Side-chain edits in a minibinder against an Escherichia coli fimbrial protein

Target sequence: MYSYKGYLYEKNIIASVIALGLMGGVAHADSNNTVVFQGAVSATTCDLVPSQNGQLLADSTVYLGTVAPGVEGQAKEFVLKAKDTTDATCKGLTDQQTATVSWVSTFLNGDGLIADPDNSEAADAQVLLNSVNAKNPGAITSSAHTAEFTADKVIGDGLKFSAKAKGGTTVGSFQTAASFSVWYK

Starting binder sequence: SKEEIKRRTEELAEEAIEFFRGKSSVSDEEALFYASLVEAFIRTANFTEEGYERFKSFVEELIRSV

Backbone model:
């Protein structure tokens, strides 16, 4: 599967180029010829990137530190902020609009994010994710996976979340993953 | 197998995206957003039966919410 740089990280281009079934259905093509048609249908959105400790996370990784087995670690705060604060789409967002962040992941269950068993030695560790400066702060779970913010925060303080590791019974490294999309209204 | 689960996951994703595109009560902008959620979910896919069931549940809940 090919990718645009914007396709992986920008909502309004990704939906225009979805070809999952089409590419999977090209069974007769020995050369696997792909024709790319590039265009944009913009839903007028402000792209967000994660930032931690005042620095943009180019690899989109939030570091949780080390915890003892069975122990919840310290909450580590991070924010989702405008990728480009000079972007007119971002600057036009006000506190009269709402930014809704939706977290989605195969690792998200009713309690939080489970460790990825293919990439974790400590396979029963978890990550507890919470919204912080949302209108109604709370835990992010599979049944409550969205958080709403006043939209001006994307160029201000950022959309703040906290994550903390929760140790299981097995020691070692662990990792998990979640994706987000944002909707402005 | 992971390849079989991957194929089923991709089929469900395509069906979900087409459902939102065809829903008259859903604006074009909303349909793009729902498609972005489906794509975002599958970026984390590990192609296990448990992962597929979580994806299926997510898609079903998303369909019910519109």
């Amino acid at each position: 599967m090919y990718s645009y740089k914007g396709y992986l990280y920008e909502k309004n281009i990704i939906a225009s180029v979805i070809a999952l079934g089409l590419m999977g259905g090209v069974a007769h093509a020995d050369s696997n010829n792909t024709v790319v048609f590039q265009g944009a249908v913009s839903a007028t959105t402000c792209d967000l990137v994660p930032s931690q400790n005042g620095q943009l996370l180019a690899d989109s990784t939030v570091y949780l530190g080390t915890v003892a087995p069975g122990v919840e670690g310290q909450a580590k705060e991070f924010v989702l902020k405008a990728k480009d604060t000079t972007d007119a789409t971002c600057k036009g967002l006000t506190d009269q609009q709402t930014a809704t962040v939706s977290w989605v992941s195969t690792f998200l269950n009713g309690d939080g994010l489970i460790a990825d068993p293919d990439n974790s030695e400590a396979a029963d560790a978890q990550v507890l994710l919470n919204s912080v400066n949302a209108k109604n702060p709370g835990a992010i779970t599979s049944s409550a996976h969205t958080a709403e913010f006043t939209a001006d925060k994307v160029i201000g303080d950022g959309l703040k979340f906290s994550a903390k590791a929760k140790g299981g019974t097995t020691v070692g490294s662990f990792q998990t993953a979640a994706s987000f999309s944002v909707w402005y209204k | 197998s992971k390849e079989e689960i991957k194929r089923r996951t991709e089929e469900l994703a395509e069906e979900a995206i087409e459902f939102f595109r065809g829903k008259s009560s859903v604006s074009d902008e909303e349909a793009l957003f729902y498609a972005s959620l489906v794509e975002a979910f599958i970026r984390t896919a590990n192609f296990t039966e448990e992962g597929y069931e979580r994806f299926k549940s997510f898609v079903e809940e998303l369909i019910r919410s519109v």

The 66-residue binder lays its second helix across strands and loops of the target, an E. coli fimbrial protein. Binder F33 rests on target S181, V182 and W183, while binder F41 covers target V104, S105 and T106. From the flanking helices, binder K2 pairs with target D118 and binder F58 meets target V104.

All structures and binding outcomes here are computed, not measured. Each variant is compared with the parent, the best design so far, and edited positions are always the binder's.

(1) The edits are I to L at position 5, in helix 1 without a lasting target contact, and A to G at position 40, whose backbone hydrogen-bonds to target S179. Predicted binding is much stronger, and this variant becomes the parent. G40 keeps the bond, L5 stays off the target, and a shifted pose brings binder L37 onto target V104. Losing a methyl group may let helix 2 settle differently, or leucine may repack the binder.

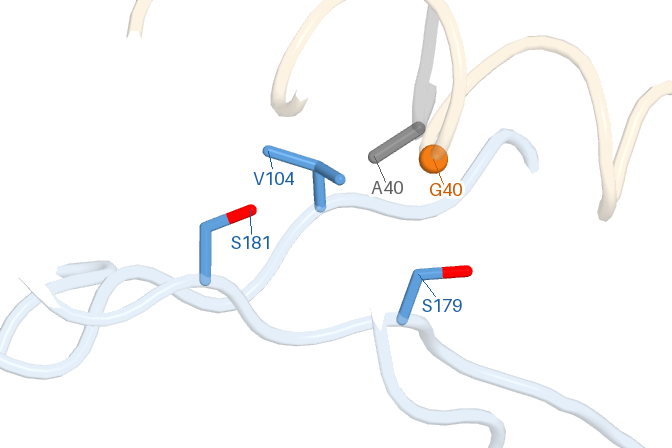
A to G at position 40 near target V104, S179 and S181, with the old side chain gray, the new one orange and target residues blue. The close-ups each come from a single predicted structure, whose polar contacts are dashed; the description keeps to bonds found in a majority of the models.

(2) This variant changes A to Y at position 13 in helix 1 and A to M at position 35 in helix 2. Neither alanine engages the target. Computed binding is essentially unchanged, so the parent stays. Y13 lies against target Y7 and hydrogen-bonds to it, binder L37 reaches target S102, and M35 finds no partner. The added contacts bring no evident benefit.

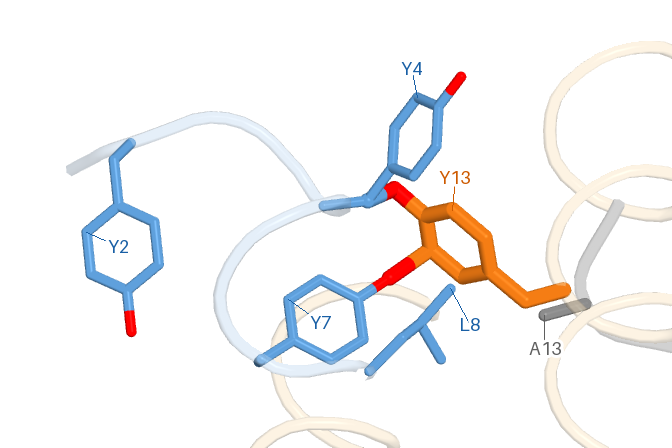
A to Y at position 13, with target Y2, Y4, Y7 and L8.

(3) F to E at position 33 replaces the ring on target S181, V182 and W183, and F to L at position 58 replaces the ring on target V104. Computed binding goes down sharply, and the parent is retained. No reliable pose emerges. A charge on the largely nonpolar patch around target W183 is a plausible cause, although the edits are not separated.

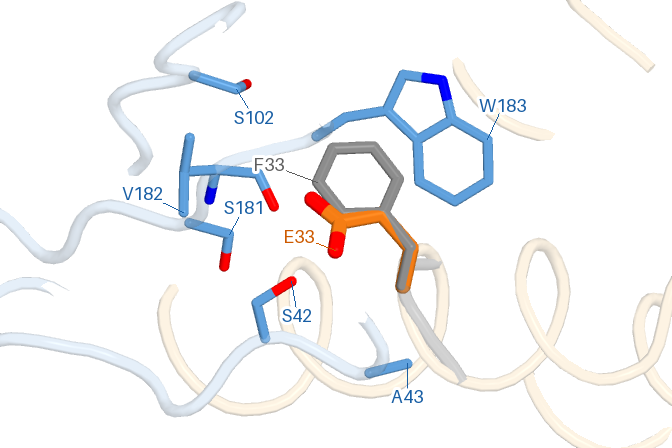
F to E at position 33, overlaid on the parent's pose beside target S102, S181, V182 and W183.

(4) D to E at position 28, a helix 2 site with no regular partner, accompanies F to L at position 58, which sits on target V104. The variant is predicted to bind more tightly and becomes the parent. L58 still meets V104 as the pose adjusts. Binder L37 gains target S102, and binder N46 and E61 hydrogen-bond to target T106 and H145, respectively. The smaller leucine may let helix 3 approach more closely, and its acceptance here points to E33 as the problem in variant 3.

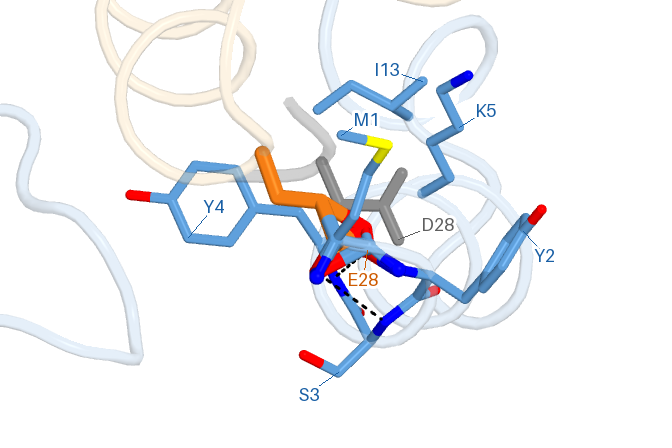
D to E at position 28, with target M1 through K5 and I13.

(5) The edits are E to Y at position 28, still off the target, and L to F at position 58, against target V104. Predicted binding is much weaker, and neither edit is kept. Y28 reaches target A40, F58 holds V104 and binder T44 gains target F107, but the hydrogen bonds from binder N46 and E61 disappear. The larger ring may undo the previous fit, with tyrosine perhaps drawing the binder further out of place.

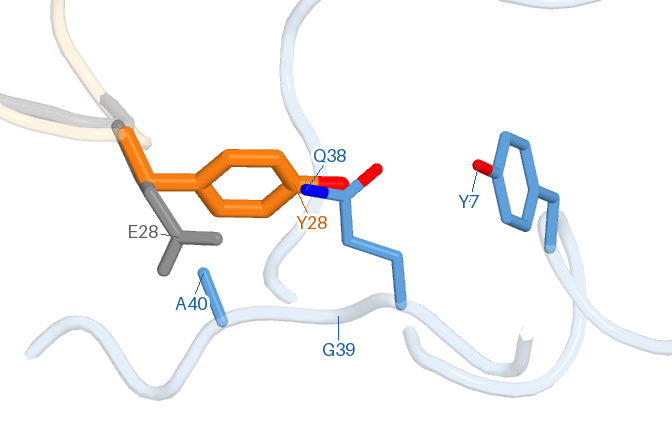
E to Y at position 28 near target Y7, Q38, G39 and A40, with the parent overlaid on the variant's pose.

(6) A to I at position 35 in helix 2 is paired with I to K at position 63 in helix 3. Neither original residue has a stable target contact. Computed binding falls steeply, leaving the parent in place. The variant cannot be placed with confidence, and interface contacts do not explain why. A branched side chain at 35 or a charge at 63 might disturb the binder's own fold.

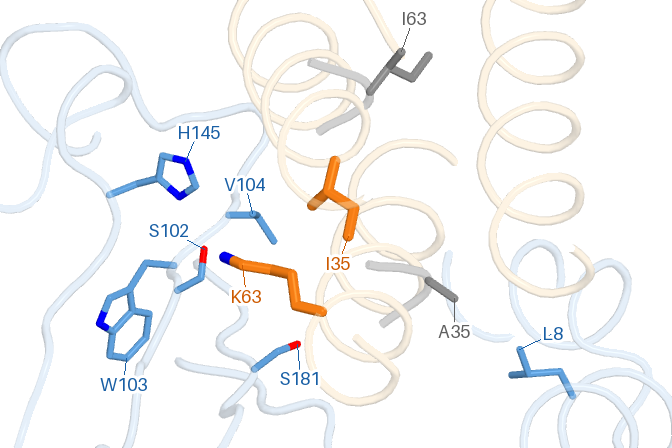
A to I at position 35 and I to K at position 63, overlaid on the parent's pose with target L8, S102, V104 and H145.

(7) This variant changes K to R at position 2, the salt-bridge partner of target D118, and K to A at position 23, a loop residue with no target partner. Computed binding goes up, and both edits pass into the new parent. R2 preserves the bridge and A23 remains free, while binder F33 extends to target S102 and binder N46 settles against target T106. Arginine's broader charged group may suit the aspartate, but removing the loop charge could also matter.

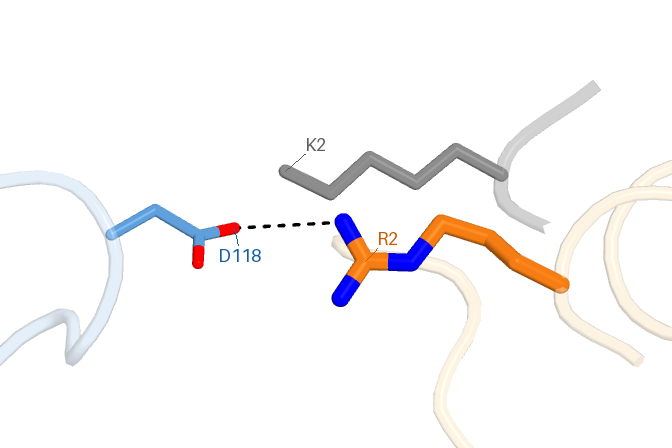
K to R at position 2, with target D118.

(8) R to D at position 2 reverses the charge facing target D118, and A to N at position 13 alters a noncontacting helix site. The variant is predicted to bind far more weakly and is set aside. It has no dependable pose. Repulsion between the aspartates is a likely reason, and asparagine may also destabilize helix 1.

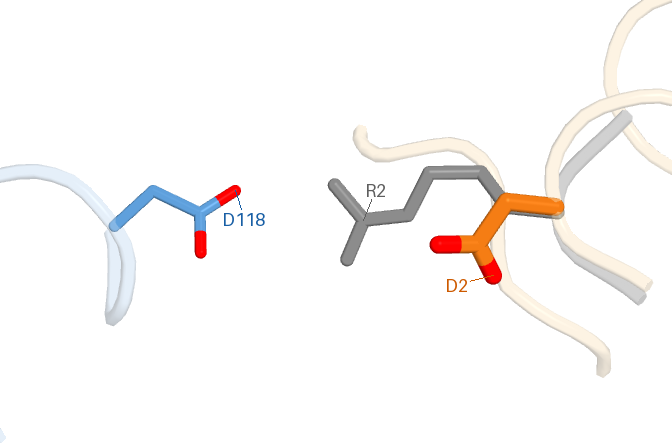
R to D at position 2, overlaid on the parent's pose beside target D118.

(9) E to I at position 18, off the target in helix 1, comes with R to E at position 54, where helix 3 hydrogen-bonds to the backbone of target T106. Predicted binding is far weaker, so the parent stands. The pose is uncertain. Glutamate cannot replace arginine as a donor to a backbone carbonyl, which may explain the loss, though I18 could contribute.

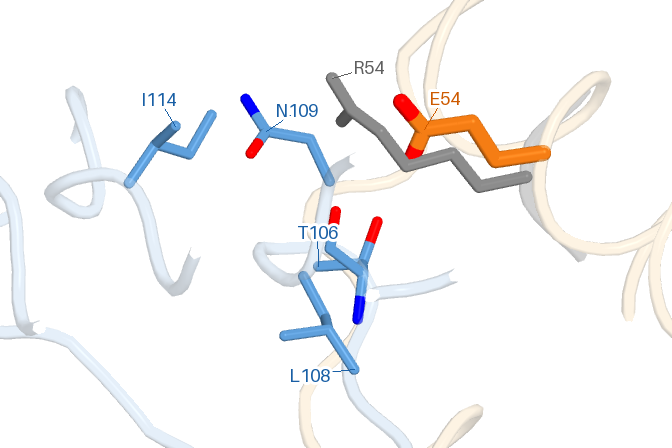
R to E at position 54, overlaid on the parent's pose near target T106, L108, N109 and I114.

(10) The edits are E to D at position 18 and E to D at position 39, shortening side chains in helices 1 and 2 that lack persistent target contacts. Computed binding stays about level, and the parent is unchanged. D18 remains unengaged, D39 meets target Y4 and L8, and binder A13 and I17 also reach Y4. Binder N46 loses its packing against target T106, perhaps offsetting these gains.

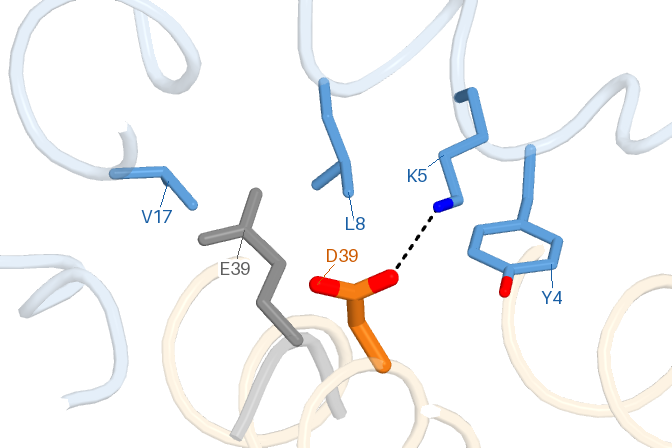
E to D at position 39, with target Y4, K5, L8 and V17.

(11) R to M at position 7 affects a helix 1 residue clear of the target, while S to F at position 36 replaces the hydrogen-bond partner of target S181. Computed binding goes down substantially, and both edits are dropped. No convincing complex forms. Phenylalanine lacks the hydroxyl and probably crowds the target strand, although an effect of M7 cannot be excluded.

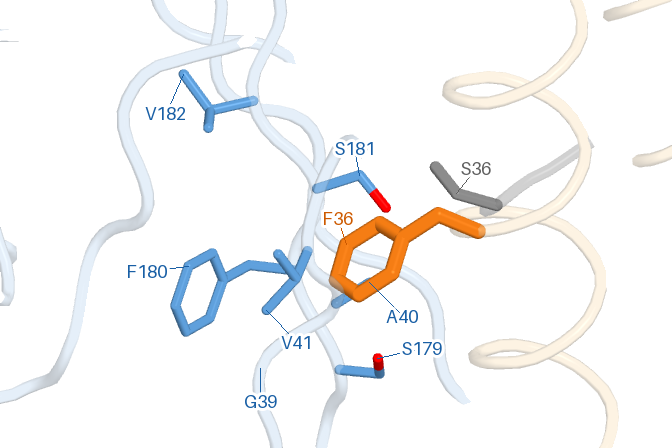
S to F at position 36, overlaid on the parent's pose near target G39 through V41 and S179 through V182.

(12) This variant makes F to L at position 33, which covers target S102, S181, V182 and W183, and I to A at position 42, a noncontacting helix 2 residue. It is predicted to bind much more weakly, and the parent remains. Its placement is unresolved. Leucine may be too small to replace the flat ring, or alanine may leave a cavity within the binder.

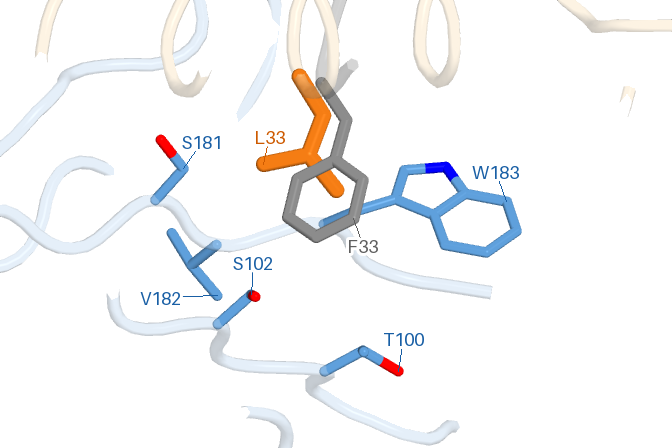
F to L at position 33, overlaid on the parent's pose with target T100, S102, S181, V182 and W183.

(13) E to Q at position 30, against target W183, is combined with F to D at position 41, over target V104, S105 and T106. Predicted binding weakens greatly, and neither edit is carried forward. There is no trustworthy pose. Since glutamine preserves the shape of glutamate, the likelier cause is a charge replacing the ring beside target V104.

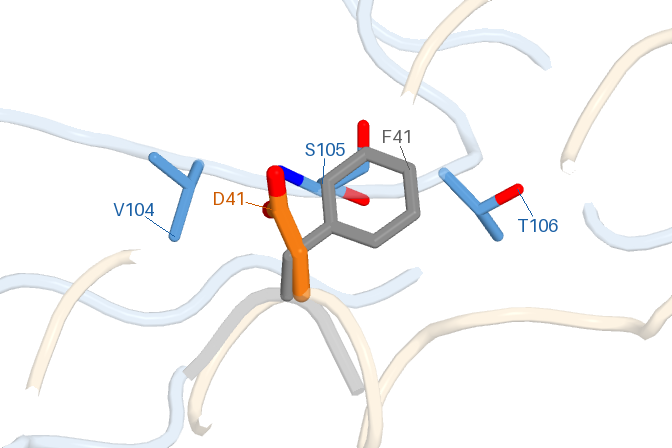
F to D at position 41, overlaid on the parent's pose with target V104, S105 and T106.

(14) The edits are E to F at position 29, which only grazes target T44 and W183, and E to M at position 39, which has no steady partner. Computed binding drops far below that of the parent, which is kept. The pose is indeterminate, and the sparse original contacts offer little explanation. Exchanging acids for hydrophobic groups on helix 2 might favor competing arrangements.

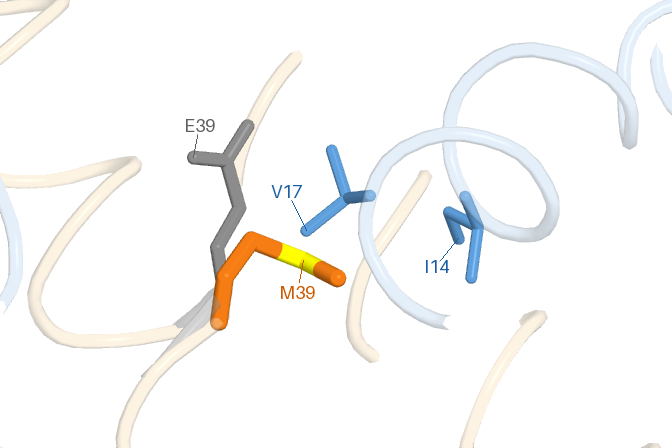
E to M at position 39, overlaid on the parent's pose near target I14 and V17.

(15) A to Q at position 45 alters a loop residue that brushes target T106, and R to Y at position 54 replaces the donor to that residue's backbone. Predicted binding is much weaker, so the parent continues. No pose is well defined. Tyrosine may not reproduce arginine's flexible reach, consistent with variant 9, while glutamine could crowd the loop.

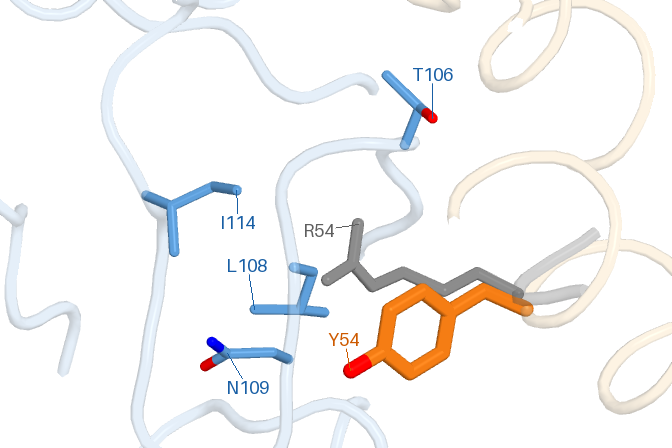
R to Y at position 54, overlaid on the parent's pose with target T106, L108, N109 and I114.

(16) R to K at position 2, paired with target D118, and G to A at position 40, now in light contact with target V104 and S179, restore starting residues. Computed binding hardly moves, and the parent is retained. K2 keeps the bridge, and the backbone of binder A40 bonds to target S179. Binder I42 gains target V17, and binder R43 bonds to the backbone of target G39. Unless these edits cancel, L5 and A23 may have mattered more in variants 1 and 7 than their lack of contacts suggests.

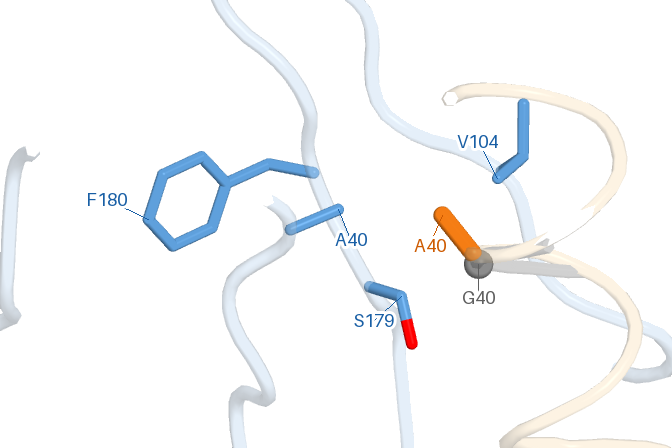
G to A at position 40, with target A40, V104, S179 and F180.

(17) F to A at position 41 replaces the ring over target V104, S105 and T106, and E to I at position 61 replaces a side chain that touches and hydrogen-bonds to target H145. The variant is predicted to bind far more weakly and is not adopted. It finds no settled pose. Lost nonpolar coverage, a lost hydrogen bond or both could be responsible.

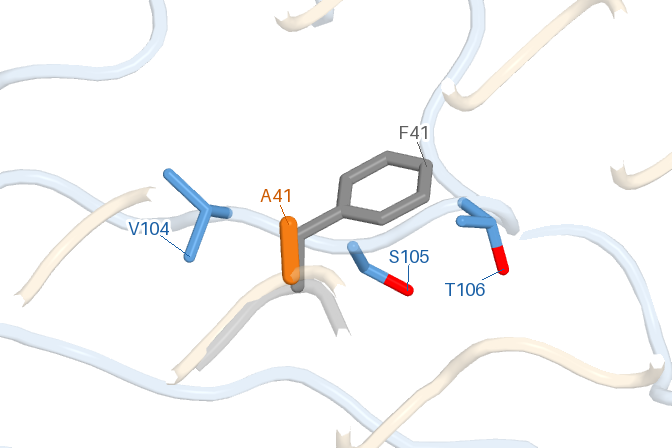
F to A at position 41, with target V104, S105 and T106.

The best design is variant 7, whose predicted binding is much stronger than that of the start and whose interface is modelled with confidence. It carries R2, L5, A23, E28, G40 and L58.

Final binder sequence: SREELKRRTEELAEEAIEFFRGASSVSEEEALFYASLVEGFIRTANFTEEGYERFKSLVEELIRSV

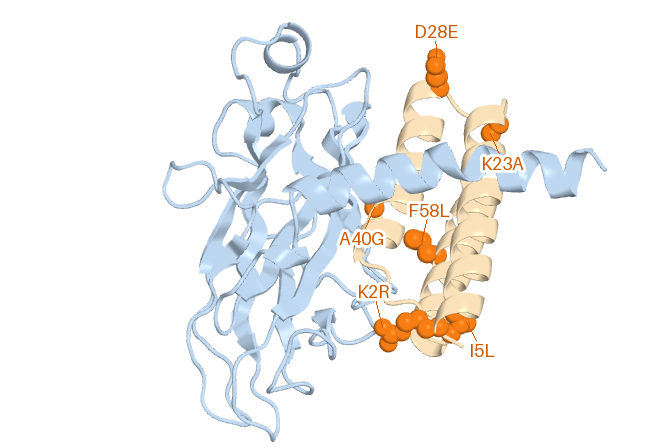
The final complex, with the target pale blue, the binder pale orange and side chains that differ from the start as orange spheres.

The predictions favor a helix that presents nonpolar side chains to the target strands: aromatic F33 at target S102 and S181 through W183, L37 at target S102, V104 and S181, and aromatic F41 at target V104 through T106. Binder E30 also rests on target W183, and leucine appears preferable to phenylalanine at binder position 58.

Polar contacts surround this patch. The favored binder has a small hydroxyl at 36 for target S181, T44, N46 and R54 bonding to target T106, E61 at target H145, and arginine or lysine at 2 for target D118. Either glycine or alanine fits at binder position 40.

Because the edits come in pairs, these preferences remain inferences. The predictions disfavor shrinking or charging the rings at 33 and 41, adding bulk at 36, placing an acid at 2 and replacing R54. They also argue for caution away from the interface, where edits may disturb the fold, and show no net gain from extra contacts around target Y4, Y7 and L8.